Shaping a minibinder against a HicA family toxin

Our target is a type II toxin-antitoxin system HicA family toxin from Flavobacteriaceae, possibly a single domain of it: MGGFRPVKTKHFIKFLKANNCYKLKATSGGSHSYWKRPGLTRRITIREADKEIPPFHIKTNLETLNLRFEDLEAFIDKKK

Our starting binder has 89 residues: QQEEEEEEYLDPADEAFENAVDDLLDEFAFAAEDRNFTTRQVRRLYRRIARRIIRLLRRARNRRQARRAIQGLRDLRRLFRLMLEMMAQ

The predicted pose of the binder on its target:
Amino acid sequence: MGGFRPVKTKHFIKFLKANNCYKLKATSGGSHSYWKRPGLTRRITIREADKEIPPFHIKTNLETLNLRFEDLEAFIDKKK
Amino acid sequence: QQEEEEEEYLDPADEAFENAVDDLLDEFAFAAEDRNFTTRQVRRLYRRIARRIIRLLRRARNRRQARRAIQGLRDLRRLFRLMLEMMAQ
Repeated sequence: MGGFRPVKTKHFIKFLKANNCYKLKATSGGSHSYWKRPGLTRRITIREADKEIPPFHIKTNLETLNLRFEDLEAFIDKKK
Repeated sequence: QQEEEEEEYLDPADEAFENAVDDLLDEFAFAAEDRNFTTRQVRRLYRRIARRIIRLLRRARNRRQARRAIQGLRDLRRLFRLMLEMMAQ
């Protein structure tokens, strides 16, 4: 339970792609990107200028994806 | 059943409506991280964002827009519960 921790933004984006998410066409500028896949109840927003995604955003994004932190950890570990 | 071909073409008005709901959800989700909010501040923000989503629901022009706003209120409640849970750690 305890330790959601920050995750590198680039790793989380690769995780989104691996889980069938696609990037929406940008409608506003800046460093944000927006991601979806069929069946999600809300859009996932990534602040691409930030090196890491904070624990709360990791938790909420995983809940939206119906995935667990262990799934993300396993994905990141295989990338290393 | 066949896989849907997905592309998701949205009518621009529906897209703008759905983006407005999603922007409000983002405002909630990002604010607590950026500000070290207290429980009282998070609850106040939750109520303010909820009122804005209800206002969007009242202006919905079709069933798709109304459904998005209603789901937005559910999403907001879920984000609120998750935030309170993390603050209790």

The site on the target combines a strand carrying Thr45 and Arg47, a loop carrying Arg42 and Arg43, and a helical stretch from Pro55 to Glu63. The binder faces it with its first and third helices. Every structure here is modelled, and every verdict on binding is a prediction drawn from the modelled interface, with nothing measured. Each design alters the running best, initially the starting binder, and is compared with it. Changes are always to the binder.

We begin with Asp22Glu + Gln71Arg. Asp22, in the first helix, rests against the target's Arg43, and Gln71, in the third, against its Thr41. The pair is expected to help and becomes the running best. Glu22 lies along both Arg42 and Arg43 and hydrogen bonds to the Arg43 backbone, while Arg71 only grazes Thr41. The longer acid's reach into this basic loop is a plausible reason, though the two changes are not tested apart.

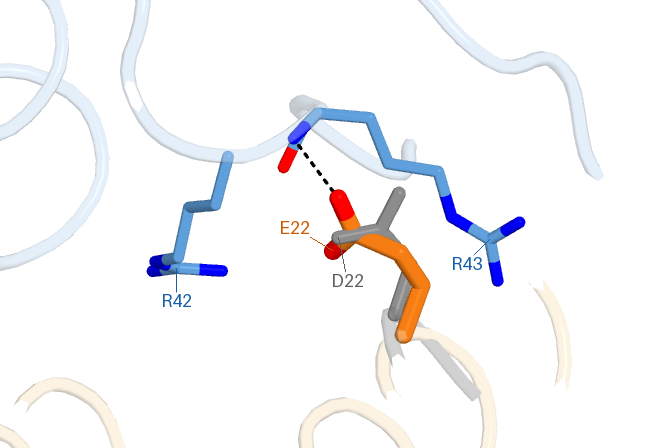
Asp22Glu beside the target's Arg42 and Arg43, with the old side chain gray, the new one orange and target residues blue. The close-ups each come from a single predicted structure, whose polar contacts are dashed; the text goes by what most predictions agree on, which may be fewer bonds.

Next is Asp34Asn + Gln89Arg. Asp34, in the first helix, forms a salt bridge with the target's Arg47, and Gln89, at the binder's tail, has no lasting contact. This design comes out behind in the prediction. Asn34 settles against Pro54 without the bridge, and Arg89 just brushes the target's Met1 and Gly2. Probably these light contacts cannot replace a charge pair.

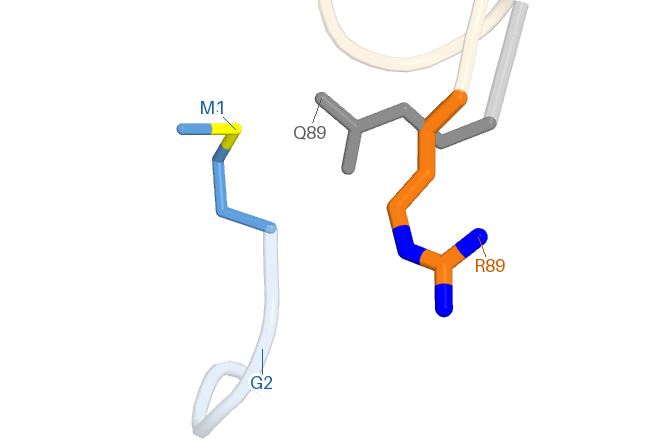
Gln89Arg near the target's Met1 and Gly2.

In Asp23Ala + Arg78Met, we replace a first-helix acid bridged to the target's Arg43 and a third-helix arginine that skims its Glu63. The modelled interface deteriorates. Ala23 hardly reaches Arg43, although Met78 rests on Glu63, and the binder gains contacts from Ala29 to His57 and from Leu82 to Thr60. The missing salt bridge may outweigh these gains.

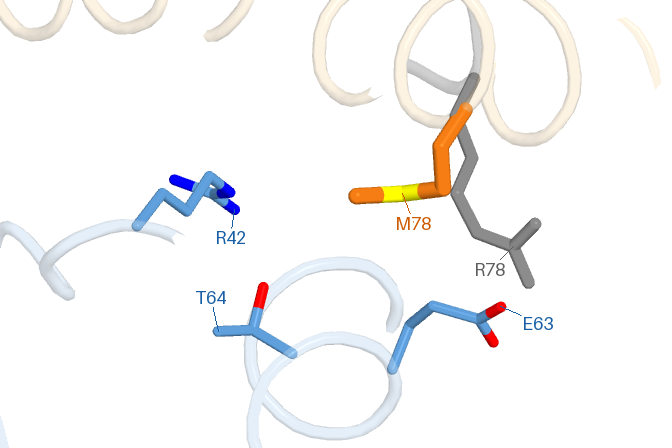
Arg78Met with the target's Arg42, Glu63 and Thr64.

Now take Ala29Lys, where a small first-helix residue makes only glancing contact with the target's Phe56 and His57. It outperforms the running best in silico, and we carry it forward. Lys29 lies against both rings, hydrogen bonds to His57 through backbone, and also bonds to Thr60 and Asn61. Lysine seems to fit because its slender hydrocarbon stem fills the gap while its amine reaches polar partners beyond.

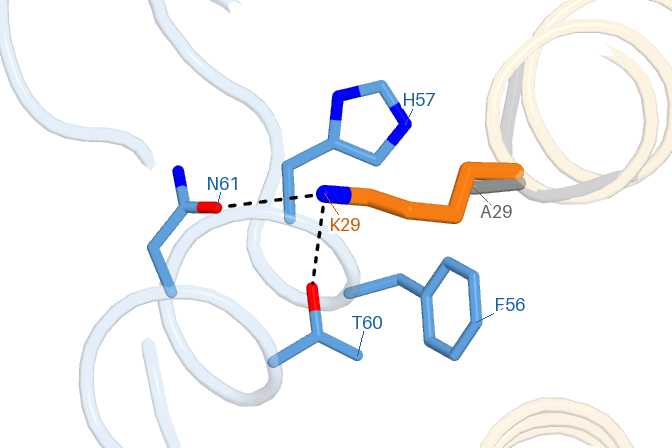
Ala29Lys among the target's Phe56, His57, Thr60 and Asn61.

Glu33Asp + Asp34Ser shortens Glu33, which sits against the target's Pro54, Phe56 and His57, and replaces the acid paired with its Arg47. The combination is expected to hurt. Asp33 keeps the same neighbors, but Ser34 has no regular partner. A salt bridge appears between the binder's Asp75 and the target's Arg42, yet apparently fails to make up for the one lost at Arg47.

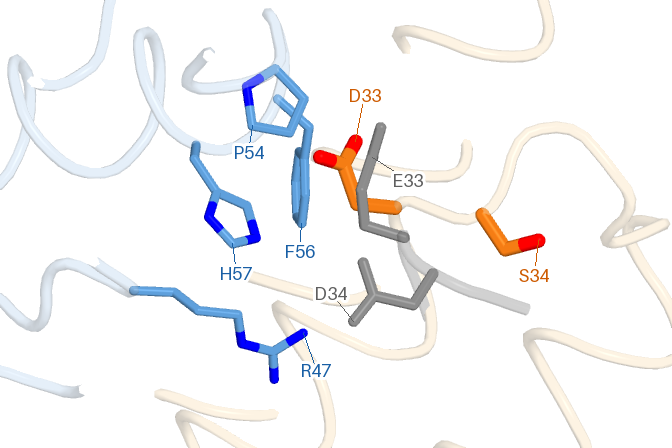
Glu33Asp + Asp34Ser with the target's Arg47, Pro54, Phe56 and His57.

With Asn19Phe + Asp75Phe, rings replace Asn19, a first-helix residue at the fringe of the target's Arg43, and Asp75, which meets its Arg42 from the third helix. The prediction is essentially level, so the running best stays. Phe19 merely brushes the target's Thr27, Tyr34 and Arg43, and Phe75 still meets Arg42. The binder's Glu18 gains a bridge to Lys36, while the hydrogen bonds from Glu22 to Arg43 and Lys29 to Thr60 disappear. Gains and losses may simply cancel.

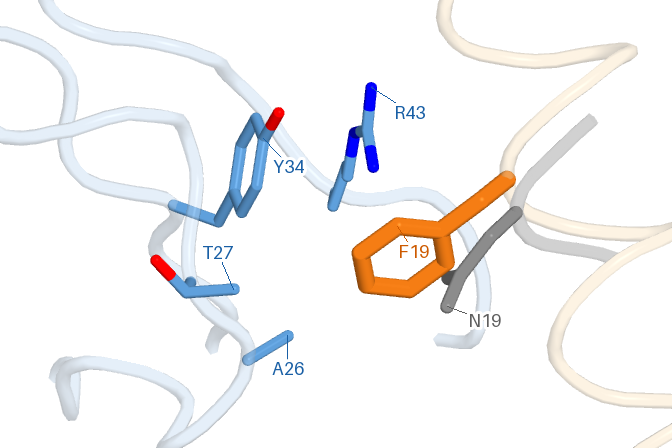
Asn19Phe near the target's Ala26, Thr27, Tyr34 and Arg43.

Glu22Arg reverses the charge of the residue that leans on the target's Arg43 and bonds to its backbone. This design falls far behind in the prediction. No reliable bound arrangement emerges, so we have no new contacts to read. Repulsion from Arg42 and Arg43 is a likely cause, since both aspartate and glutamate are accommodated here.

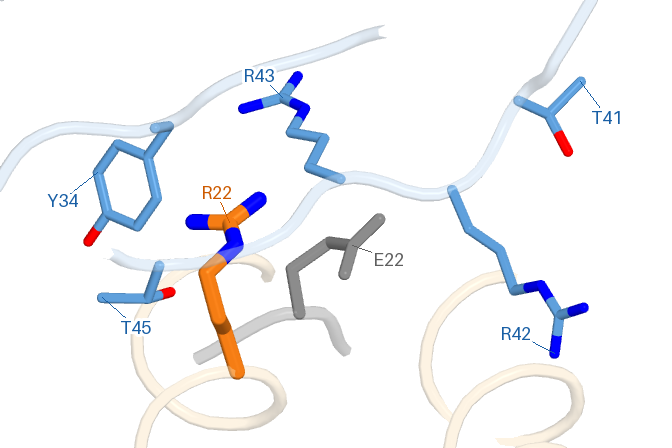
Glu22Arg with the target's Tyr34, Thr41, Arg42, Arg43 and Thr45.

Leu25Phe + Phe30Leu swaps two first-helix side chains. Leu25 grazes the target's Arg42, and Phe30 nestles among its His32, Thr45, Arg47 and His57. The modelled interface deteriorates sharply. Phe25 makes fuller contact with Arg42, but Leu30 retains only His32 and Arg47. The binder's Lys29 also leaves Phe56, and its Met86 leaves Pro55. Leucine may be too small to span strand and helix as the ring does, though Phe25 could share the blame.

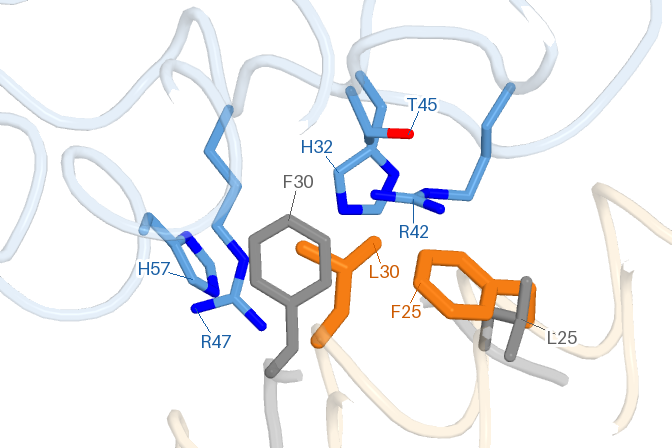
Leu25Phe + Phe30Leu with the target's His32, Arg42, Thr45, Arg47 and His57.

Lys29Tyr exchanges the lysine that covers the target's Phe56 and His57 and bonds to its Thr60 and Asn61. It underperforms badly in silico. Yet Tyr29 keeps those interactions, presses on Thr60, and adds a hydrogen bond to the His57 backbone. The contacts do not explain this result. Lysine's charge or flexibility may matter.

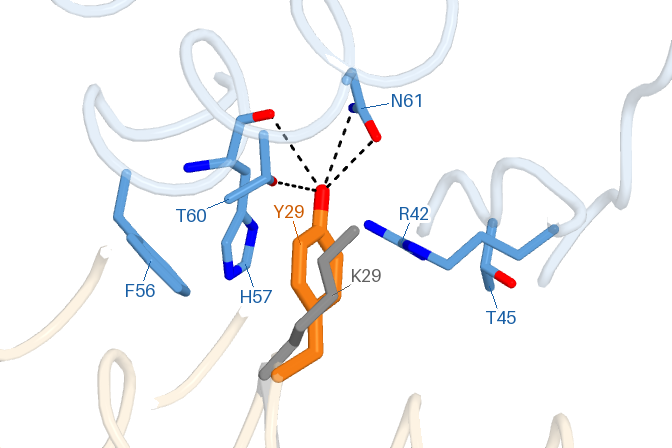
Lys29Tyr with the target's Arg42, Thr45, Phe56, His57, Thr60 and Asn61.

We turn to the third helix with Asp75Gly + Met83Pro, where Asp75 meets the target's Arg42 and Met83 rests on its Phe56. These changes are expected to hurt severely, and the binder cannot be placed with confidence. Glycine makes a helix more flexible, and proline lacks the backbone hydrogen a helix needs, so the helix itself may be compromised.

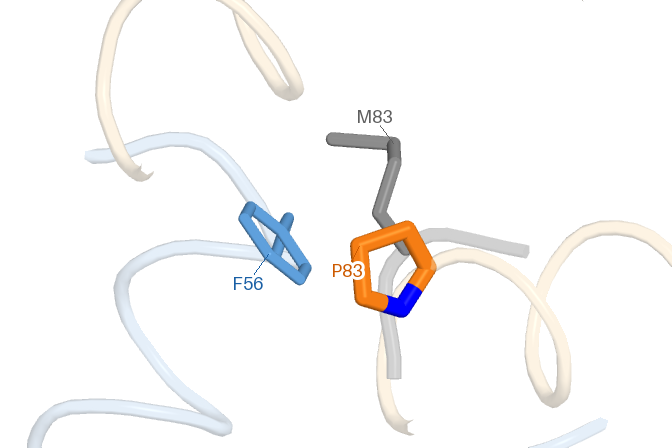
Met83Pro beside the target's Phe56.

Asp26Met + Leu82Arg involves both helices. Asp26 bridges to the target's Arg43 and hydrogen bonds to its Thr45, while Leu82 lies along its Lys59. The design comes out far behind in the prediction, with no trustworthy model of the complex. Methionine cannot supply the acid's polar bonds, and arginine would bring a positive charge next to Lys59. Either could be responsible.

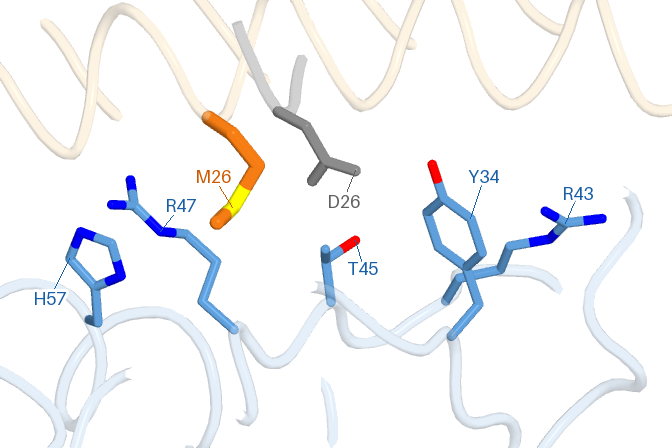
Asp26Met with the target's Tyr34, Arg43, Thr45, Arg47 and His57.

Asp23Gln alters only the acid at position 23, a salt bridge partner of the target's Arg43. The modelled interface deteriorates greatly. Gln23 makes just faint contact with Arg43, as alanine did. Both neutral replacements lose the bridge, which suggests that this position needs a negative charge and that polarity alone falls short.

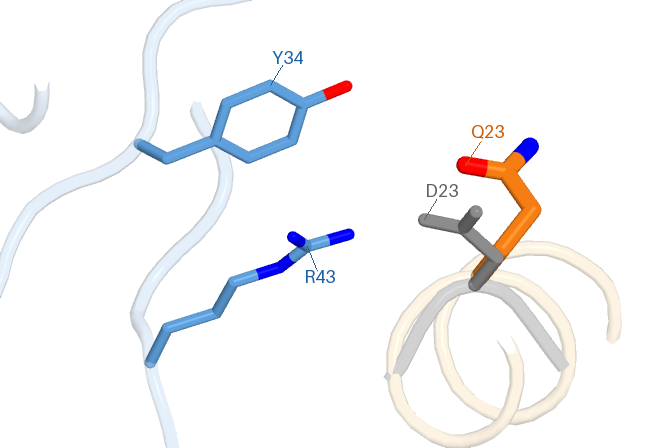
Asp23Gln near the target's Tyr34 and Arg43.

In Leu82Pro + Met83Glu, we replace the third-helix neighbors that contact the target's Lys59 and Phe56, respectively. The pair underperforms by a wide margin in silico, and no dependable binding geometry is found. Proline could kink the helix, and glutamate offers a charge to a nonpolar ring, but we cannot separate their effects.

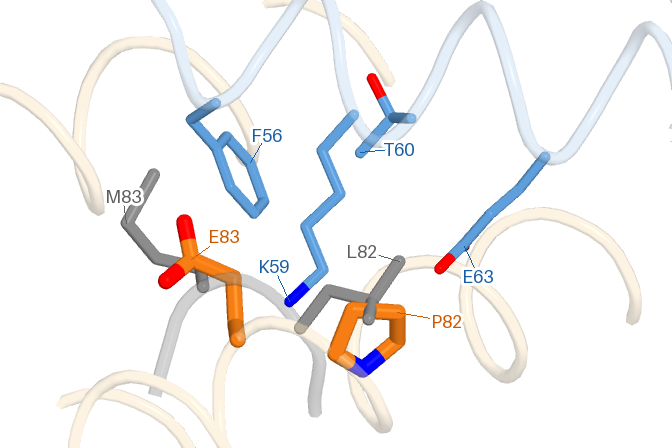
Leu82Pro + Met83Glu with the target's Phe56, Lys59, Thr60 and Glu63.

Leu82Lys changes the leucine beside the target's Lys59 on its own. It is expected to hurt. Lys82 gives up Lys59 and lies against Glu63, without forming a salt bridge. Leucine probably suits the hydrocarbon stem of Lys59 better than another positive side chain does, a reading that also fits the design with arginine here.

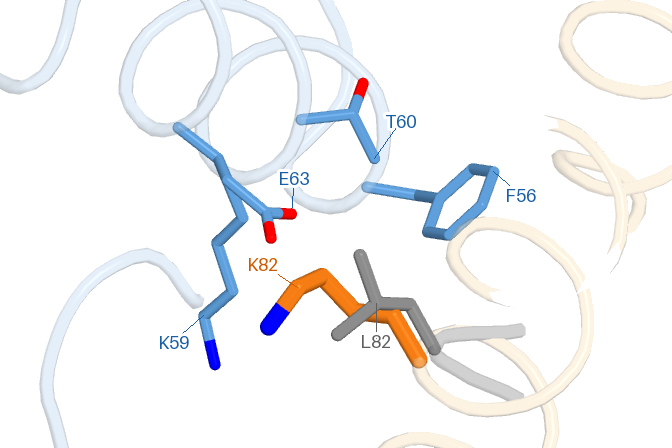
Leu82Lys with the target's Phe56, Lys59, Thr60 and Glu63.

Asp34Leu puts a hydrophobic residue in place of the acid bridged to the target's Arg47. In the prediction it comes out a long way behind. Leu34 finds no stable partner, and the binder sits differently. Its Asp23 and Asp26 lose their bridges to Arg43 and Glu22 loses its hydrogen bond there, while its Glu8, Glu18 and Asn19 pick up contacts. Together with the asparagine and serine designs, this suggests that the Arg47 bridge helps anchor the first helix.

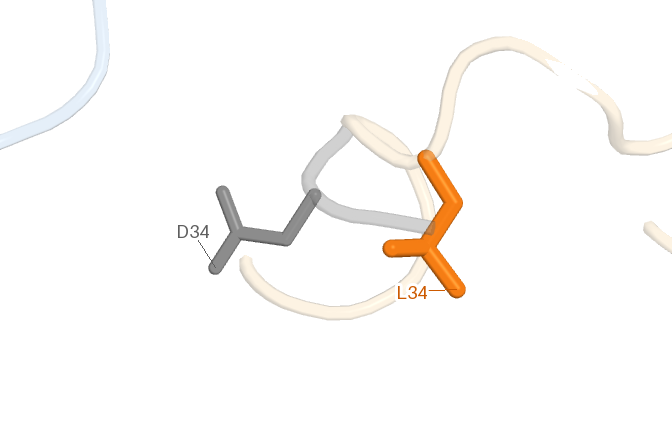
Asp34Leu, with the old binder laid onto the new pose and no target residue close enough to draw.

Consider Lys29Glu + Phe30Tyr. Lys29 contacts the target's Phe56, His57, Thr60 and Asn61, and Phe30 its His32, Thr45, Arg47 and His57. The modelled interface deteriorates. Glu29 keeps Phe56 and Thr60 and bridges to Arg42, as the binder's Asp26 now does too, but it abandons His57 and Asn61. Tyr30 bonds to the Thr45 backbone and loses His32. Those losses may outweigh the new polar bonds, though neither change is isolated.

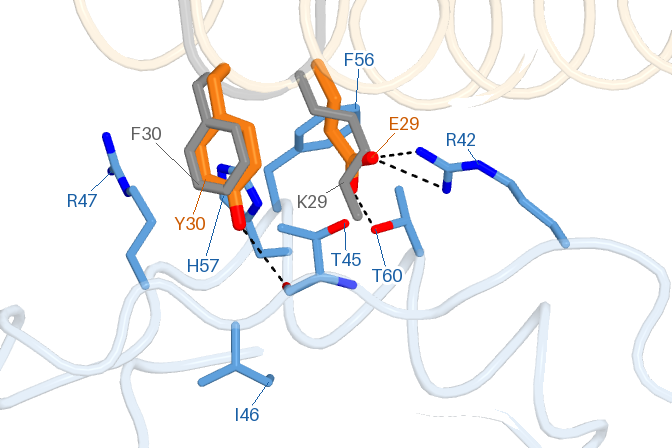
Lys29Glu + Phe30Tyr with the target's Arg42, Thr45, Ile46, Arg47, Phe56, His57 and Thr60.

Leu79Phe + Met83Leu changes two third-helix residues, Leu79 against the target's Thr60 and Met83 against its Phe56. This design outperforms the running best in silico and takes its place. Phe79 reaches Arg42 as well as Thr60, Leu83 stays on Phe56, and the binder's Asp75 gains a salt bridge to Arg42. A broader ring beside the arginine may fill space, while leucine, unlike proline or glutamate, is both nonpolar and comfortable in a helix. The credit belongs to the pair.

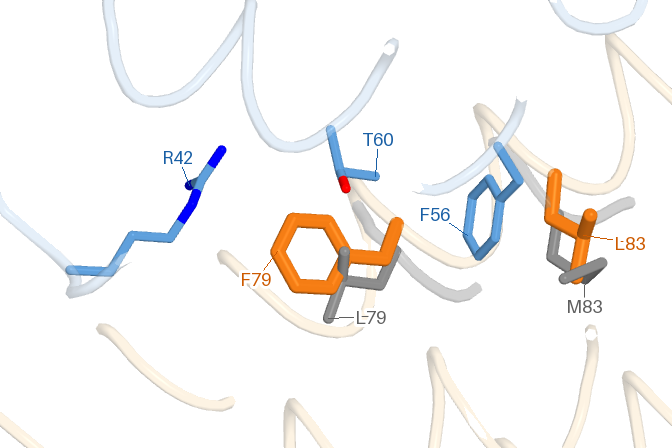
Leu79Phe + Met83Leu with the target's Arg42, Phe56 and Thr60.

Asp26Glu lengthens the acid that pairs with the target's Arg43 and hydrogen bonds to its Thr45. It is expected to hurt a great deal. Glu26 still touches Thr45 but now bridges to Arg47 and bonds to His57, and the binder moves. Its Glu15 takes up Arg43 while Asp23 loses that bridge, Lys29 loses its bond to His57, and Phe30 leaves Thr45. The charge is unchanged, so the extra length apparently pulls the helix out of register.

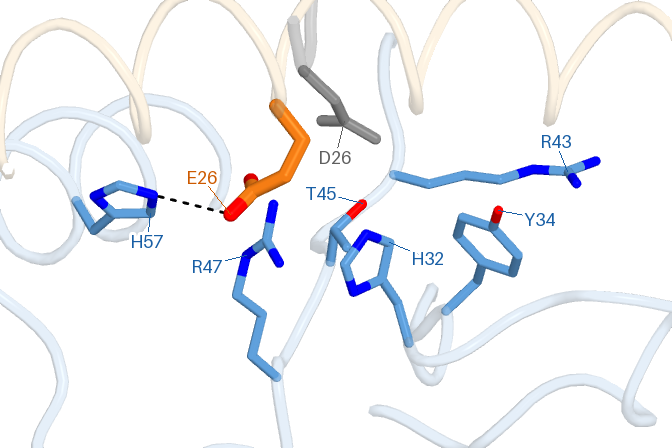
Asp26Glu with the target's His32, Tyr34, Arg43, Thr45, Arg47 and His57.

The overall best carries Asp22Glu + Ala29Lys + Gln71Arg + Leu79Phe + Met83Leu. It comes out far ahead of the starting binder in the prediction, with a confidently modelled interface. Its sequence is: QQEEEEEEYLDPADEAFENAVEDLLDEFKFAAEDRNFTTRQVRRLYRRIARRIIRLLRRARNRRQARRAIRGLRDLRRFFRLLLEMMAQ

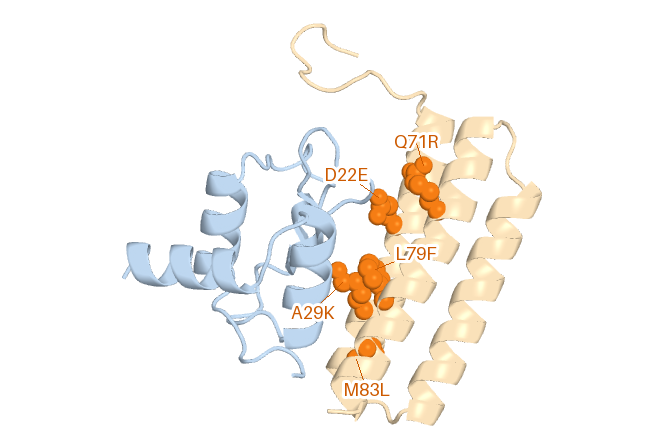
The final complex, with the target pale blue, the binder pale orange and side chains that differ from the start as orange spheres.

So what does this target want? Along the binder's first helix, the predictions favor acids facing the target's arginines: glutamate at 22 beside Arg42 and Arg43, aspartates at 23 and 26 for Arg43, and aspartate at 34 for Arg47. At 26, length matters as well as charge. Between them, the predictions favor lysine at 29, reaching across Phe56 and His57 to Thr60 and Asn61, and phenylalanine at 30, spanning Thr45, Arg47 and His57.

Along the third helix, they favor nonpolar side chains: phenylalanine at 79 against the target's Arg42 and Thr60, leucine at 82 against Lys59, and leucine at 83 against Phe56, with the retained Met86 covering Pro55, Phe56 and Lys59. The binder's Asp75 and Arg78 add bridges to Arg42 and Glu63, although the acid at 75 seems replaceable.

The predictions argue against neutralizing or reversing the first helix's anchoring acids, lengthening Asp26, putting tyrosine at 29 or a positive charge at 82, and placing proline in the third helix. They favor keeping the whole arrangement in register over gaining a bond at the expense of its neighbors.